# Reading an antibody interface with the RutC family protein PM1466

The starting design is an antibody Fv that sits against a helix of its target, the RutC family protein PM1466, and the loop leading into that helix.

Target: MTKVIHTDNAPAAIGPYVQAVDLGNMLLTSGQIPVNPKTGEVPADIVAQARQSLENVKAIVEQAGLQVANIVKTTVFVKDLNDFAAVNAEYERFFKENNHPSFPARSCVEVARLPKDVGIEIEAIAVKA

Starting design: VH: EVQLVESGGGLVKPGGSLRLSCAASGFTFSDYWMHWVRQTPEKRLEWVATIRYDGSQQYFPDSVKGRFTISRDNAKNSLYLQMNSLRAEDTAVYYCARQLKFSYWRIDKALDVWGQGTTVTVSS VL: DIVMTQTPLSLSVTPGQPASISCKSSQRPEFEWLNKYFNWYLQKPGQSPQLLIYYLSVRASGVPDRFSGSGSGTDFTLKISRVEAEDVGVYYCMQLVHRTYTFGGGTKVEIK

The two are predicted to dock like this:
Amino acid sequence: MTKVIHTDNAPAAIGPYVQAVDLGNMLLTSGQIPVNPKTGEVPADIVAQARQSLENVKAIVEQAGLQVANIVKTTVFVKDLNDFAAVNAEYERFFKENNHPSFPARSCVEVARLPKDVGIEIEAIAVKA
Amino acid sequence: EVQLVESGGGLVKPGGSLRLSCAASGFTFSDYWMHWVRQTPEKRLEWVATIRYDGSQQYFPDSVKGRFTISRDNAKNSLYLQMNSLRAEDTAVYYCARQLKFSYWRIDKALDVWGQGTTVTVSS
Amino acid sequence: DIVMTQTPLSLSVTPGQPASISCKSSQRPEFEWLNKYFNWYLQKPGQSPQLLIYYLSVRASGVPDRFSGSGSGTDFTLKISRVEAEDVGVYYCMQLVHRTYTFGGGTKVEIK
């Protein structure tokens, strides 16, 4: 049986989706745009946006009783691959700070447009060890 | 044949303005990020401006921010640099440059095509 | 602020001899893979700059295999295994940090 995951520490689902679905041994998050769940604002800087999206994923994963170290796959949607190096550096910093034993598998792709015209959106898959 | 041709350089007094143009041919101009790089009389290369392929984003170093504006007209395959409040230290040869298109495995922002340059001299 | 210091400022080379140009960055990157965003440009006499090496060590189209780039930490090197007359000009390193292109001061290579 699937379980819906909800936390106030990530942006609320405001449409026909949920923050995450827990399948028991596997967690699938919705894509996280870099909205601050407390203020509703999006940082102007792409590096701060990457951090905010990752923190939103973290909050959802923790609500499901897992840790960042349980993330096995991410998909990174960027508005512009010209920002790849800067986004990539913040991504590495985030996983190291959160004691990930290695890095998740990853896709990174450039997209035509993201919700609220943000620069980045990140989704994750986590598994119970 | 891929080509970039700058124009609009000249002599101008401090505080004056100039508009530089760059005509592109031989490639799909609207696919590429474009840049302006200048070369000072001392032969130093300095990055001056960047514009996204659709014109939606522009970036500048602090030395020219607020004085220079970059724009493009993709229908005319043209890149522009509007230079205001010119100073003696803006004297340089100005190149337009095309950014290397991303490969699947390498994301680099190298400048793979340069024009021949147009000379701007700012003196009283 | 990043500063790229090139040495030597000029280099006279006997044809057929090797040459080496050094570039030192004022900042060590947080992660070594960031050093891949490093280029070399050649400006031949009377010409505009042309891309020589990008992605630290990848030769641009048409660049002969006698040119090679390498680097780690703050230290970067361009090597020419056998200098030819067509190799004269000014060589510029460039490091890209985020959106900022920072060029070295240039190294003039001459044939003696």

Numbering is sequential along each chain and follows no antibody scheme. Binder residues are marked VH or VL; unmarked residues are the target's. VH covers Lys79 to Phe84, while VL follows the helix from Asp83 to Arg93. All structures and binding effects here come from computer modelling, with nothing measured.

Each design alters the parent sequence, meaning the best one so far.

## Design 1: glutamine in place of VL Glu30

Problem: VL Glu30, in CDR-L1, forms a salt bridge with Arg93. What happens with a neutral amide of similar size?

Solution: Predicted binding is much weaker. The model cannot place this variant reliably, but since glutamine keeps the shape, the lost charge is the likely cause.

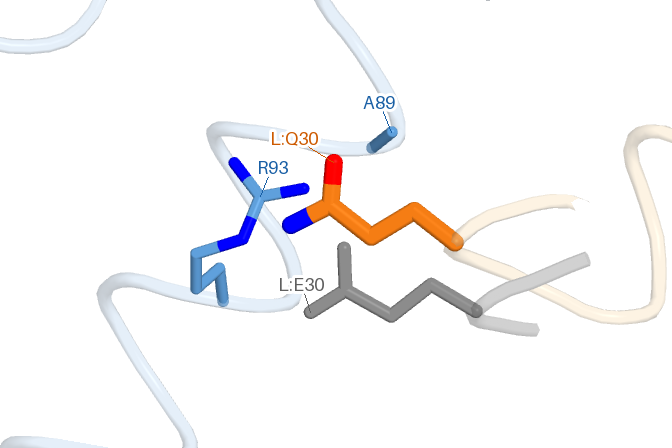
Glutamine (orange) in place of VL Glu30 (gray), overlaid on the parent pose, with the target's Ala89 and Arg93 in blue. In every panel, a dashed line is a polar contact in that particular model; the text follows the consensus of the predictions, so the two can differ.

## Design 2: valine in place of VL Leu34

Problem: VL Leu34 only grazes Ala85. How does a shorter hydrophobic residue fare?

Solution: The design is far less likely to bind, by the model, and its pose is uncertain. So marginal a contact does not explain the result; perhaps leucine supports the shape of CDR-L1.

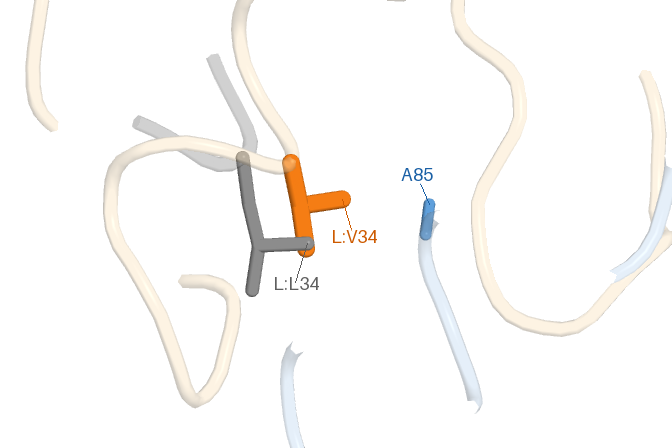
Valine in place of VL Leu34, overlaid on the parent pose beside Ala85.

## Design 3: asparagine in place of VH Gln99, glutamine in place of VL Trp33

Problem: VH Gln99, in CDR-H3, hydrogen-bonds to Asn82. VL Trp33 lies against Ala85, Asn88 and Ala89 and hydrogen-bonds to Glu92. What do two smaller amides do?

Solution: This variant is predicted to bind much more weakly. No clear pose emerges. Asparagine may fall short of Asn82, and glutamine may cover the alanines poorly, but the effects cannot be separated.

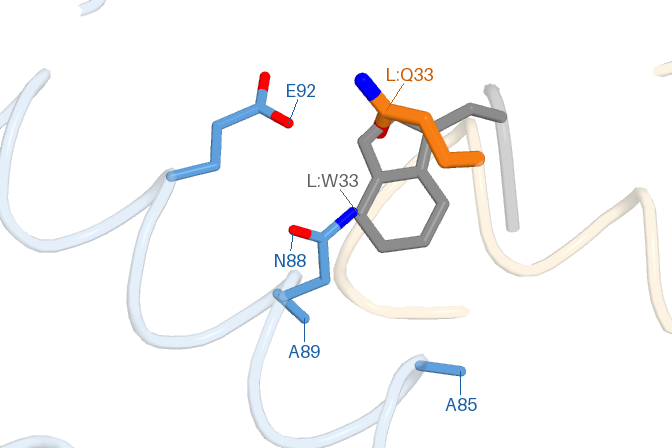
Glutamine in place of VL Trp33, overlaid on the parent pose with Ala85, Asn88, Ala89 and Glu92.

## Design 4: histidine in place of VH Lys109

Problem: VH Lys109, in CDR-H3, rests against Asn82 and hydrogen-bonds to its backbone. How does another donor compare?

Solution: Predicted binding is weaker, with no dependable pose. Histidine is shorter and stiffer, so it may miss the backbone that lysine reaches.

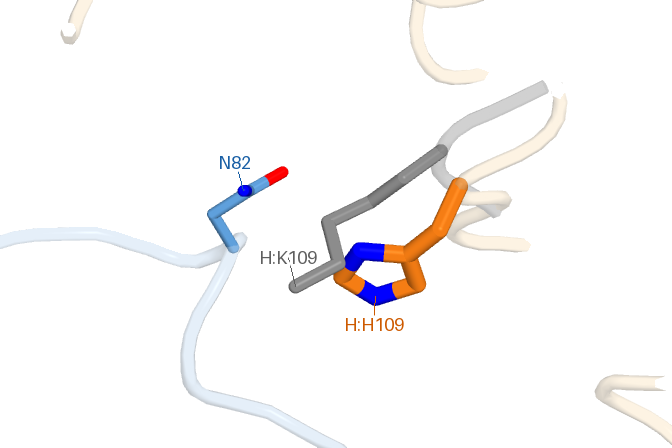
Histidine in place of VH Lys109, beside Asn82.

## Design 5: isoleucine in place of VL Glu30

Problem: VL Glu30 pairs with Arg93, whose charged tip sits on a hydrocarbon stem. What does a hydrophobic neighbour offer?

Solution: By the model, binding is far less likely, and the geometry is unresolved. Isoleucine and glutamine both remove the negative charge, which points to the salt bridge as what matters.

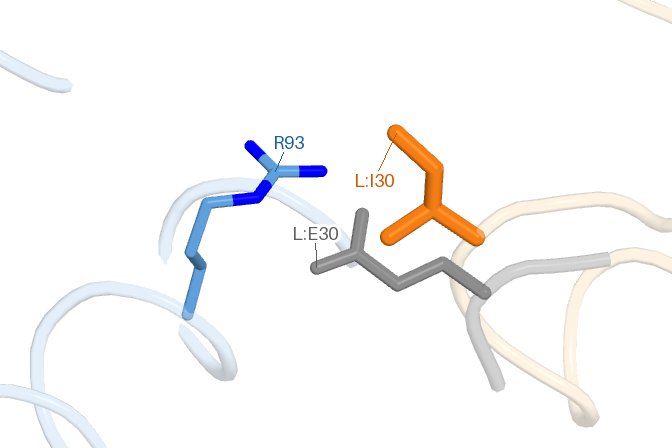
Isoleucine in place of VL Glu30, overlaid on the parent pose near Arg93.

## Design 6: tyrosine in place of VL Arg99

Problem: VL Arg99, in CDR-L3, makes a salt bridge with Asp83. What follows from a polar aromatic here?

Solution: The design is predicted to bind more weakly. Its contacts are uncertain, but a neutral hydroxyl probably complements this acidic surface less well than arginine does.

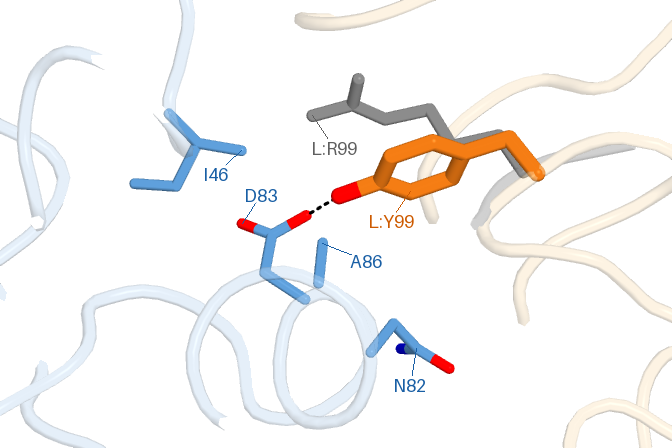
Tyrosine in place of VL Arg99, with Ile46, Asn82, Asp83 and Ala86.

## Design 7: tyrosine in place of both VH Trp33 and VL Trp33

Problem: VH Trp33, in CDR-H1, leans on Asp80 and Asn82. VL Trp33 covers Ala85, Asn88 and Ala89 and bonds to Glu92. How do smaller aromatics compare?

Solution: Modelled binding is weaker, and the placement is unclear. Tyrosine offers less surface and puts its donor elsewhere, which could matter at either site or both.

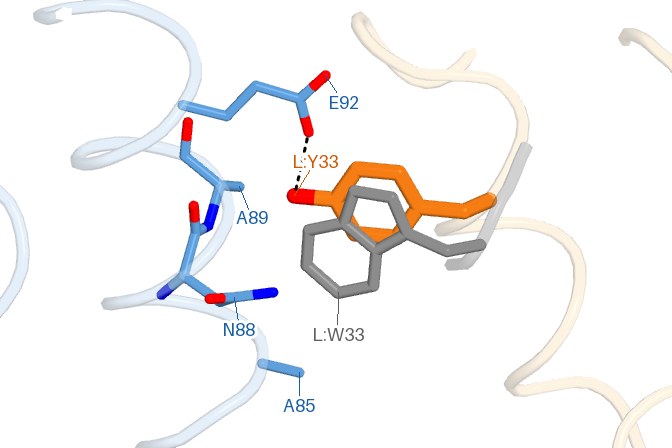
Tyrosine in place of VL Trp33, with Ala85, Asn88, Ala89 and Glu92.

## Design 8: tyrosine in place of VH Arg52, serine in place of VH Phe102

Problem: VH Arg52, in CDR-H2, pairs with Asp80 and bonds to the backbone of Lys79, close to that lysine's like charge. VH Phe102 touches Leu81 and Asn82. Where does the balance fall?

Solution: Predicted binding is much weaker, without a trustworthy pose. Any relief of repulsion seems outweighed by losing the salt bridge, the hydrophobic packing or both.

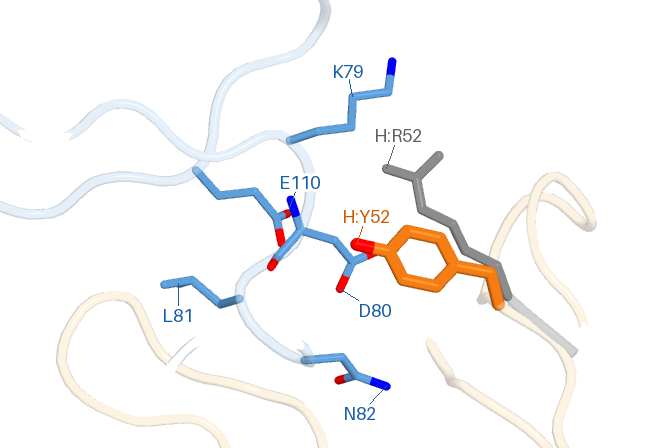
Tyrosine in place of VH Arg52, overlaid on the parent pose with Lys79, Asp80, Leu81, Asn82 and Glu110.

## Design 9: phenylalanine in place of VL His98

Problem: VL His98, in CDR-L3, sits against Ala86. What does a nonpolar ring do there?

Solution: The design is predicted to bind more tightly and becomes the parent sequence. Phenylalanine contacts Ala85 as well as Ala86. Covering their methyl groups may help in this pose, though that does not make a ring essential.

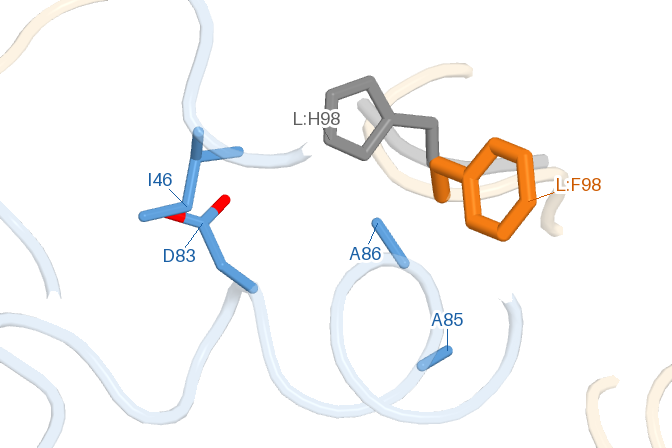
Phenylalanine in place of VL His98, with Ile46, Asp83, Ala85 and Ala86.

## Design 10: leucine in place of VH Trp33, asparagine in place of VH Arg52

Problem: VH Trp33 covers Asp80 and Asn82, while VH Arg52 engages Asp80 and the Lys79 backbone. What if both shrink?

Solution: The model finds binding far less likely and settles on no pose. The Asp80 region probably loses both an aromatic cover and a countercharge; their shares are unknown.

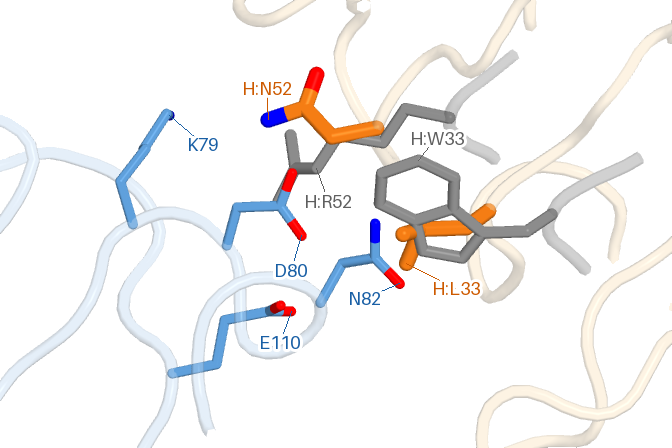
Leucine in place of VH Trp33 and asparagine in place of VH Arg52, with Lys79, Asp80, Asn82 and Glu110.

## Design 11: isoleucine in place of VL Phe31

Problem: VL Phe31, in CDR-L1, lies across Ala89, Glu92 and Arg93. How does a branched hydrophobic residue compare?

Solution: Predicted binding is far weaker. With the pose in doubt, one inference is that a flat ring spans these helical turns as isoleucine cannot.

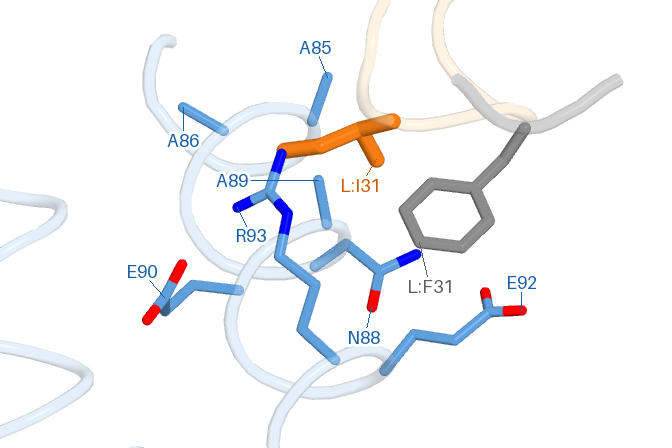
Isoleucine in place of VL Phe31, overlaid on the parent pose with target residues including Ala89, Glu92 and Arg93.

## Design 12: tyrosine in place of VH Arg52, asparagine in place of VH Phe102

Problem: VH Arg52 still engages Asp80 and the Lys79 backbone, and VH Phe102 rests on Leu81. How does this pairing fare?

Solution: It is predicted to bind much more weakly and has no reliable placement. An amide may suit Leu81 poorly, but losing the arginine could also account for the result.

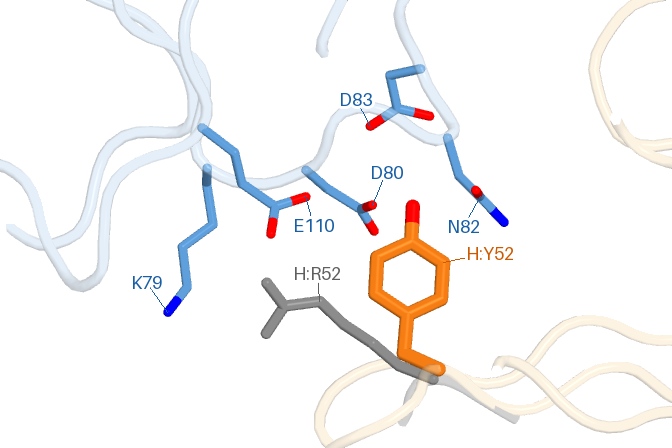
Tyrosine in place of VH Arg52, overlaid on the parent pose with Lys79, Asp80, Asn82, Asp83 and Glu110.

## Design 13: tyrosine in place of both VH Arg52 and VH Gln99

Problem: VH Arg52 contacts Lys79 and Asp80, and VH Gln99 hydrogen-bonds to Asn82. What do two phenol rings bring?

Solution: Binding is much less likely, by the model, and the contacts are undetermined. Every design lacking VH Arg52 fares poorly, suggesting that it matters, although none changes it alone. Tyrosine might also crowd Asn82.

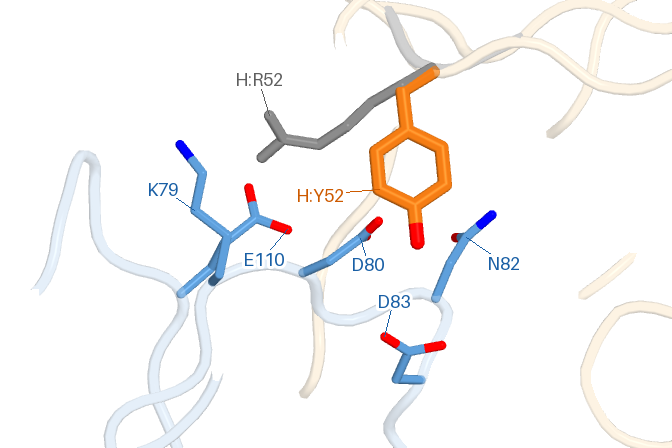
Tyrosine in place of VH Arg52, superimposed on the parent pose near Lys79, Asp80, Asn82, Asp83 and Glu110.

## Design 14: arginine in place of VH Tyr53

Problem: VH Tyr53, in CDR-H2, hydrogen-bonds to Glu110 on a target strand. What does a second arginine beside VH Arg52 do?

Solution: Predicted binding is stronger, and the change joins VL Phe98 in the parent sequence. VH Arg53 forms salt bridges with Asp80 and Glu110 and bonds to the Lys79 backbone. VH Arg52 switches from Asp80 to Asp83, leaving the like charge of Lys79.

Elsewhere, VH Trp33 gains a hydrogen bond to Asp80, VL Arg99 pairs with Asp45, and VL Phe98 loses Ala85. Better charge matching across this acidic surface probably explains the gain.

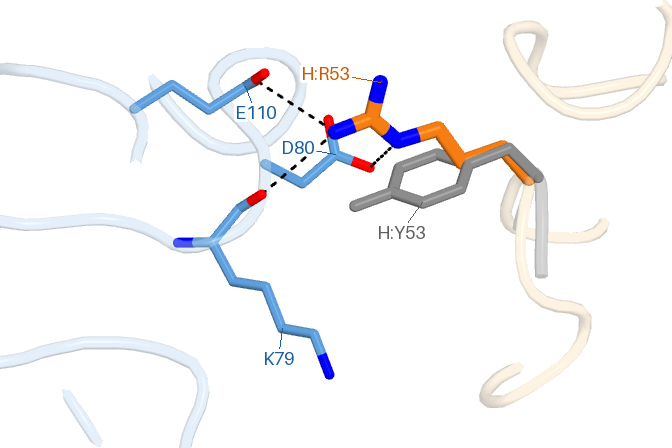
Arginine in place of VH Tyr53, with the previous binder overlaid on the new pose, near Lys79, Asp80 and Glu110.

## Design 15: asparagine in place of VL Phe31

Problem: VL Phe31 touches Ala89 and the charged Glu92 and Arg93. How does a small polar residue fare among them?

Solution: The variant is predicted to bind far more weakly, with no firm pose. Together with isoleucine, this suggests that the site favors a broad ring.

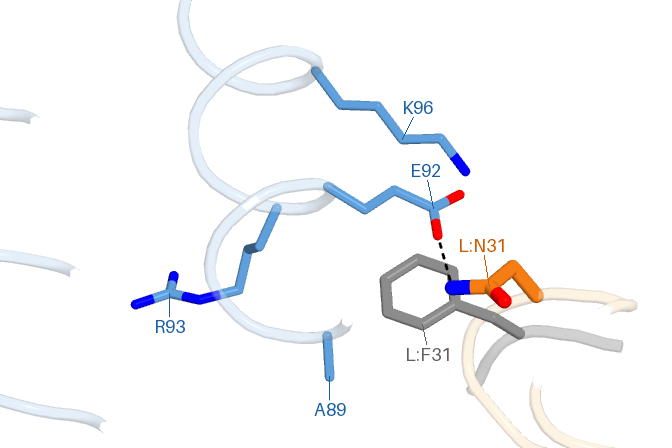
Asparagine in place of VL Phe31, with Ala89, Glu92, Arg93 and Lys96.

## Design 16: methionine in place of VL Trp33, threonine in place of VL Phe98

Problem: VL Trp33 still covers Ala85, Asn88 and Ala89 and bonds to Glu92. VL Phe98 now only brushes Arg93. What follows from replacing both rings?

Solution: Modelled binding is much weaker, and the arrangement is uncertain. Methionine cannot donate the hydrogen bond to Glu92, making it the likelier cause, though threonine may contribute.

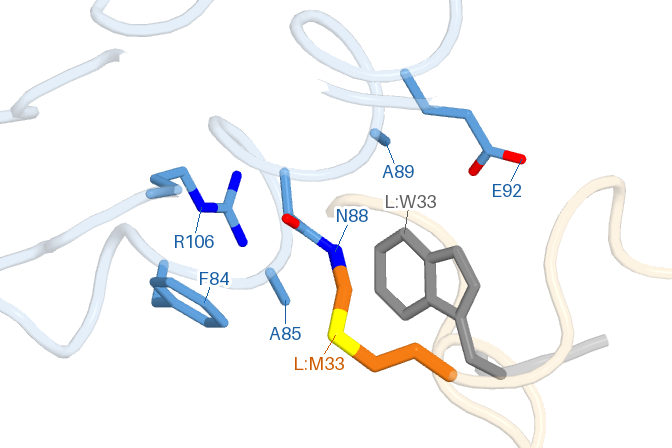
Methionine in place of VL Trp33, with Phe84, Ala85, Asn88, Ala89, Glu92 and Arg106.

## Design 17: proline in place of VH Ile107, aspartate in place of VL Phe98

Problem: VH Ile107, in CDR-H3, now contacts Leu81 and Asn82, while VL Phe98 hardly reaches Arg93. What do a rigid residue and an acid do?

Solution: The design is predicted to bind much more tightly, and both changes are kept. VH Pro107 settles against Phe84, which VH Phe102 now also touches. VL Asp98 makes no lasting target contact, and VH Arg53 loses its bond to the Lys79 backbone.

Proline may shape CDR-H3 to fit the hydrophobic patch at Phe84, but neither change is tested alone, so the credit belongs to the pair.

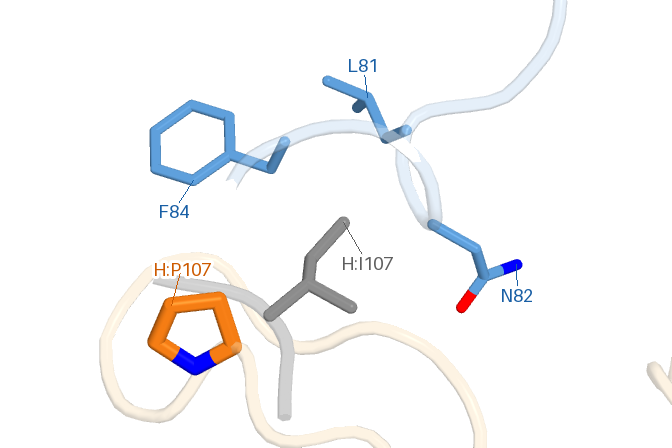
Proline in place of VH Ile107, with Leu81, Asn82 and Phe84.

## The resulting design and what the target wants

Design 17 is the best overall, with far stronger predicted binding than the start, from which it differs by VH Arg53, VH Pro107 and VL Asp98.

Final design: VH: EVQLVESGGGLVKPGGSLRLSCAASGFTFSDYWMHWVRQTPEKRLEWVATIRRDGSQQYFPDSVKGRFTISRDNAKNSLYLQMNSLRAEDTAVYYCARQLKFSYWRPDKALDVWGQGTTVTVSS VL: DIVMTQTPLSLSVTPGQPASISCKSSQRPEFEWLNKYFNWYLQKPGQSPQLLIYYLSVRASGVPDRFSGSGSGTDFTLKISRVEAEDVGVYYCMQLVDRTYTFGGGTKVEIK

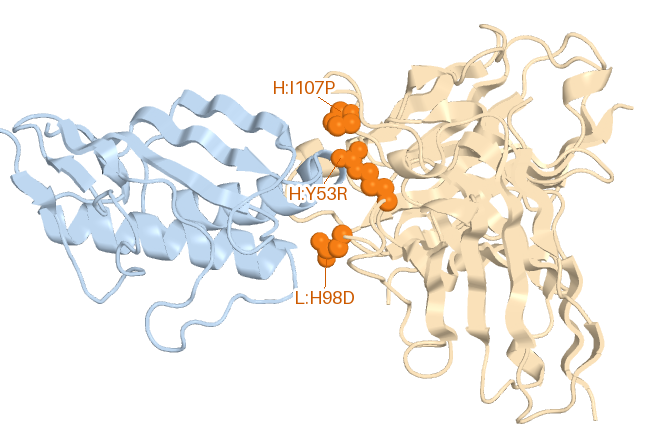
The whole final complex, with the target pale blue, the binder pale orange and side chains that differ from the start as orange spheres.

Along the helix, the predictions favor an acid at VL 30 for Arg93, an aromatic ring at VL 31, and probably tryptophan at VL 33 to cover the alanines and bond to Glu92. They also prefer leucine to valine at VL 34, for reasons the contacts leave open.

Facing Asp45, Asp80, Asp83 and Glu110, they favor arginines at VH 53, VL 99 and probably VH 52. Around Asn82, they favor the long donor VH Lys109, while the case for VH Gln99 and VH Trp33 rests on paired changes. The same caution applies to nonpolar packing by VH Phe102 and VH Pro107 on the patch formed by Leu81 and Phe84. VL 98 appears to need no steady target contact.

The predictions argue against neutralizing the charged partners, shortening the donors to Asn82, or trading the broad rings of CDR-L1 for smaller side chains, even hydrophobic ones.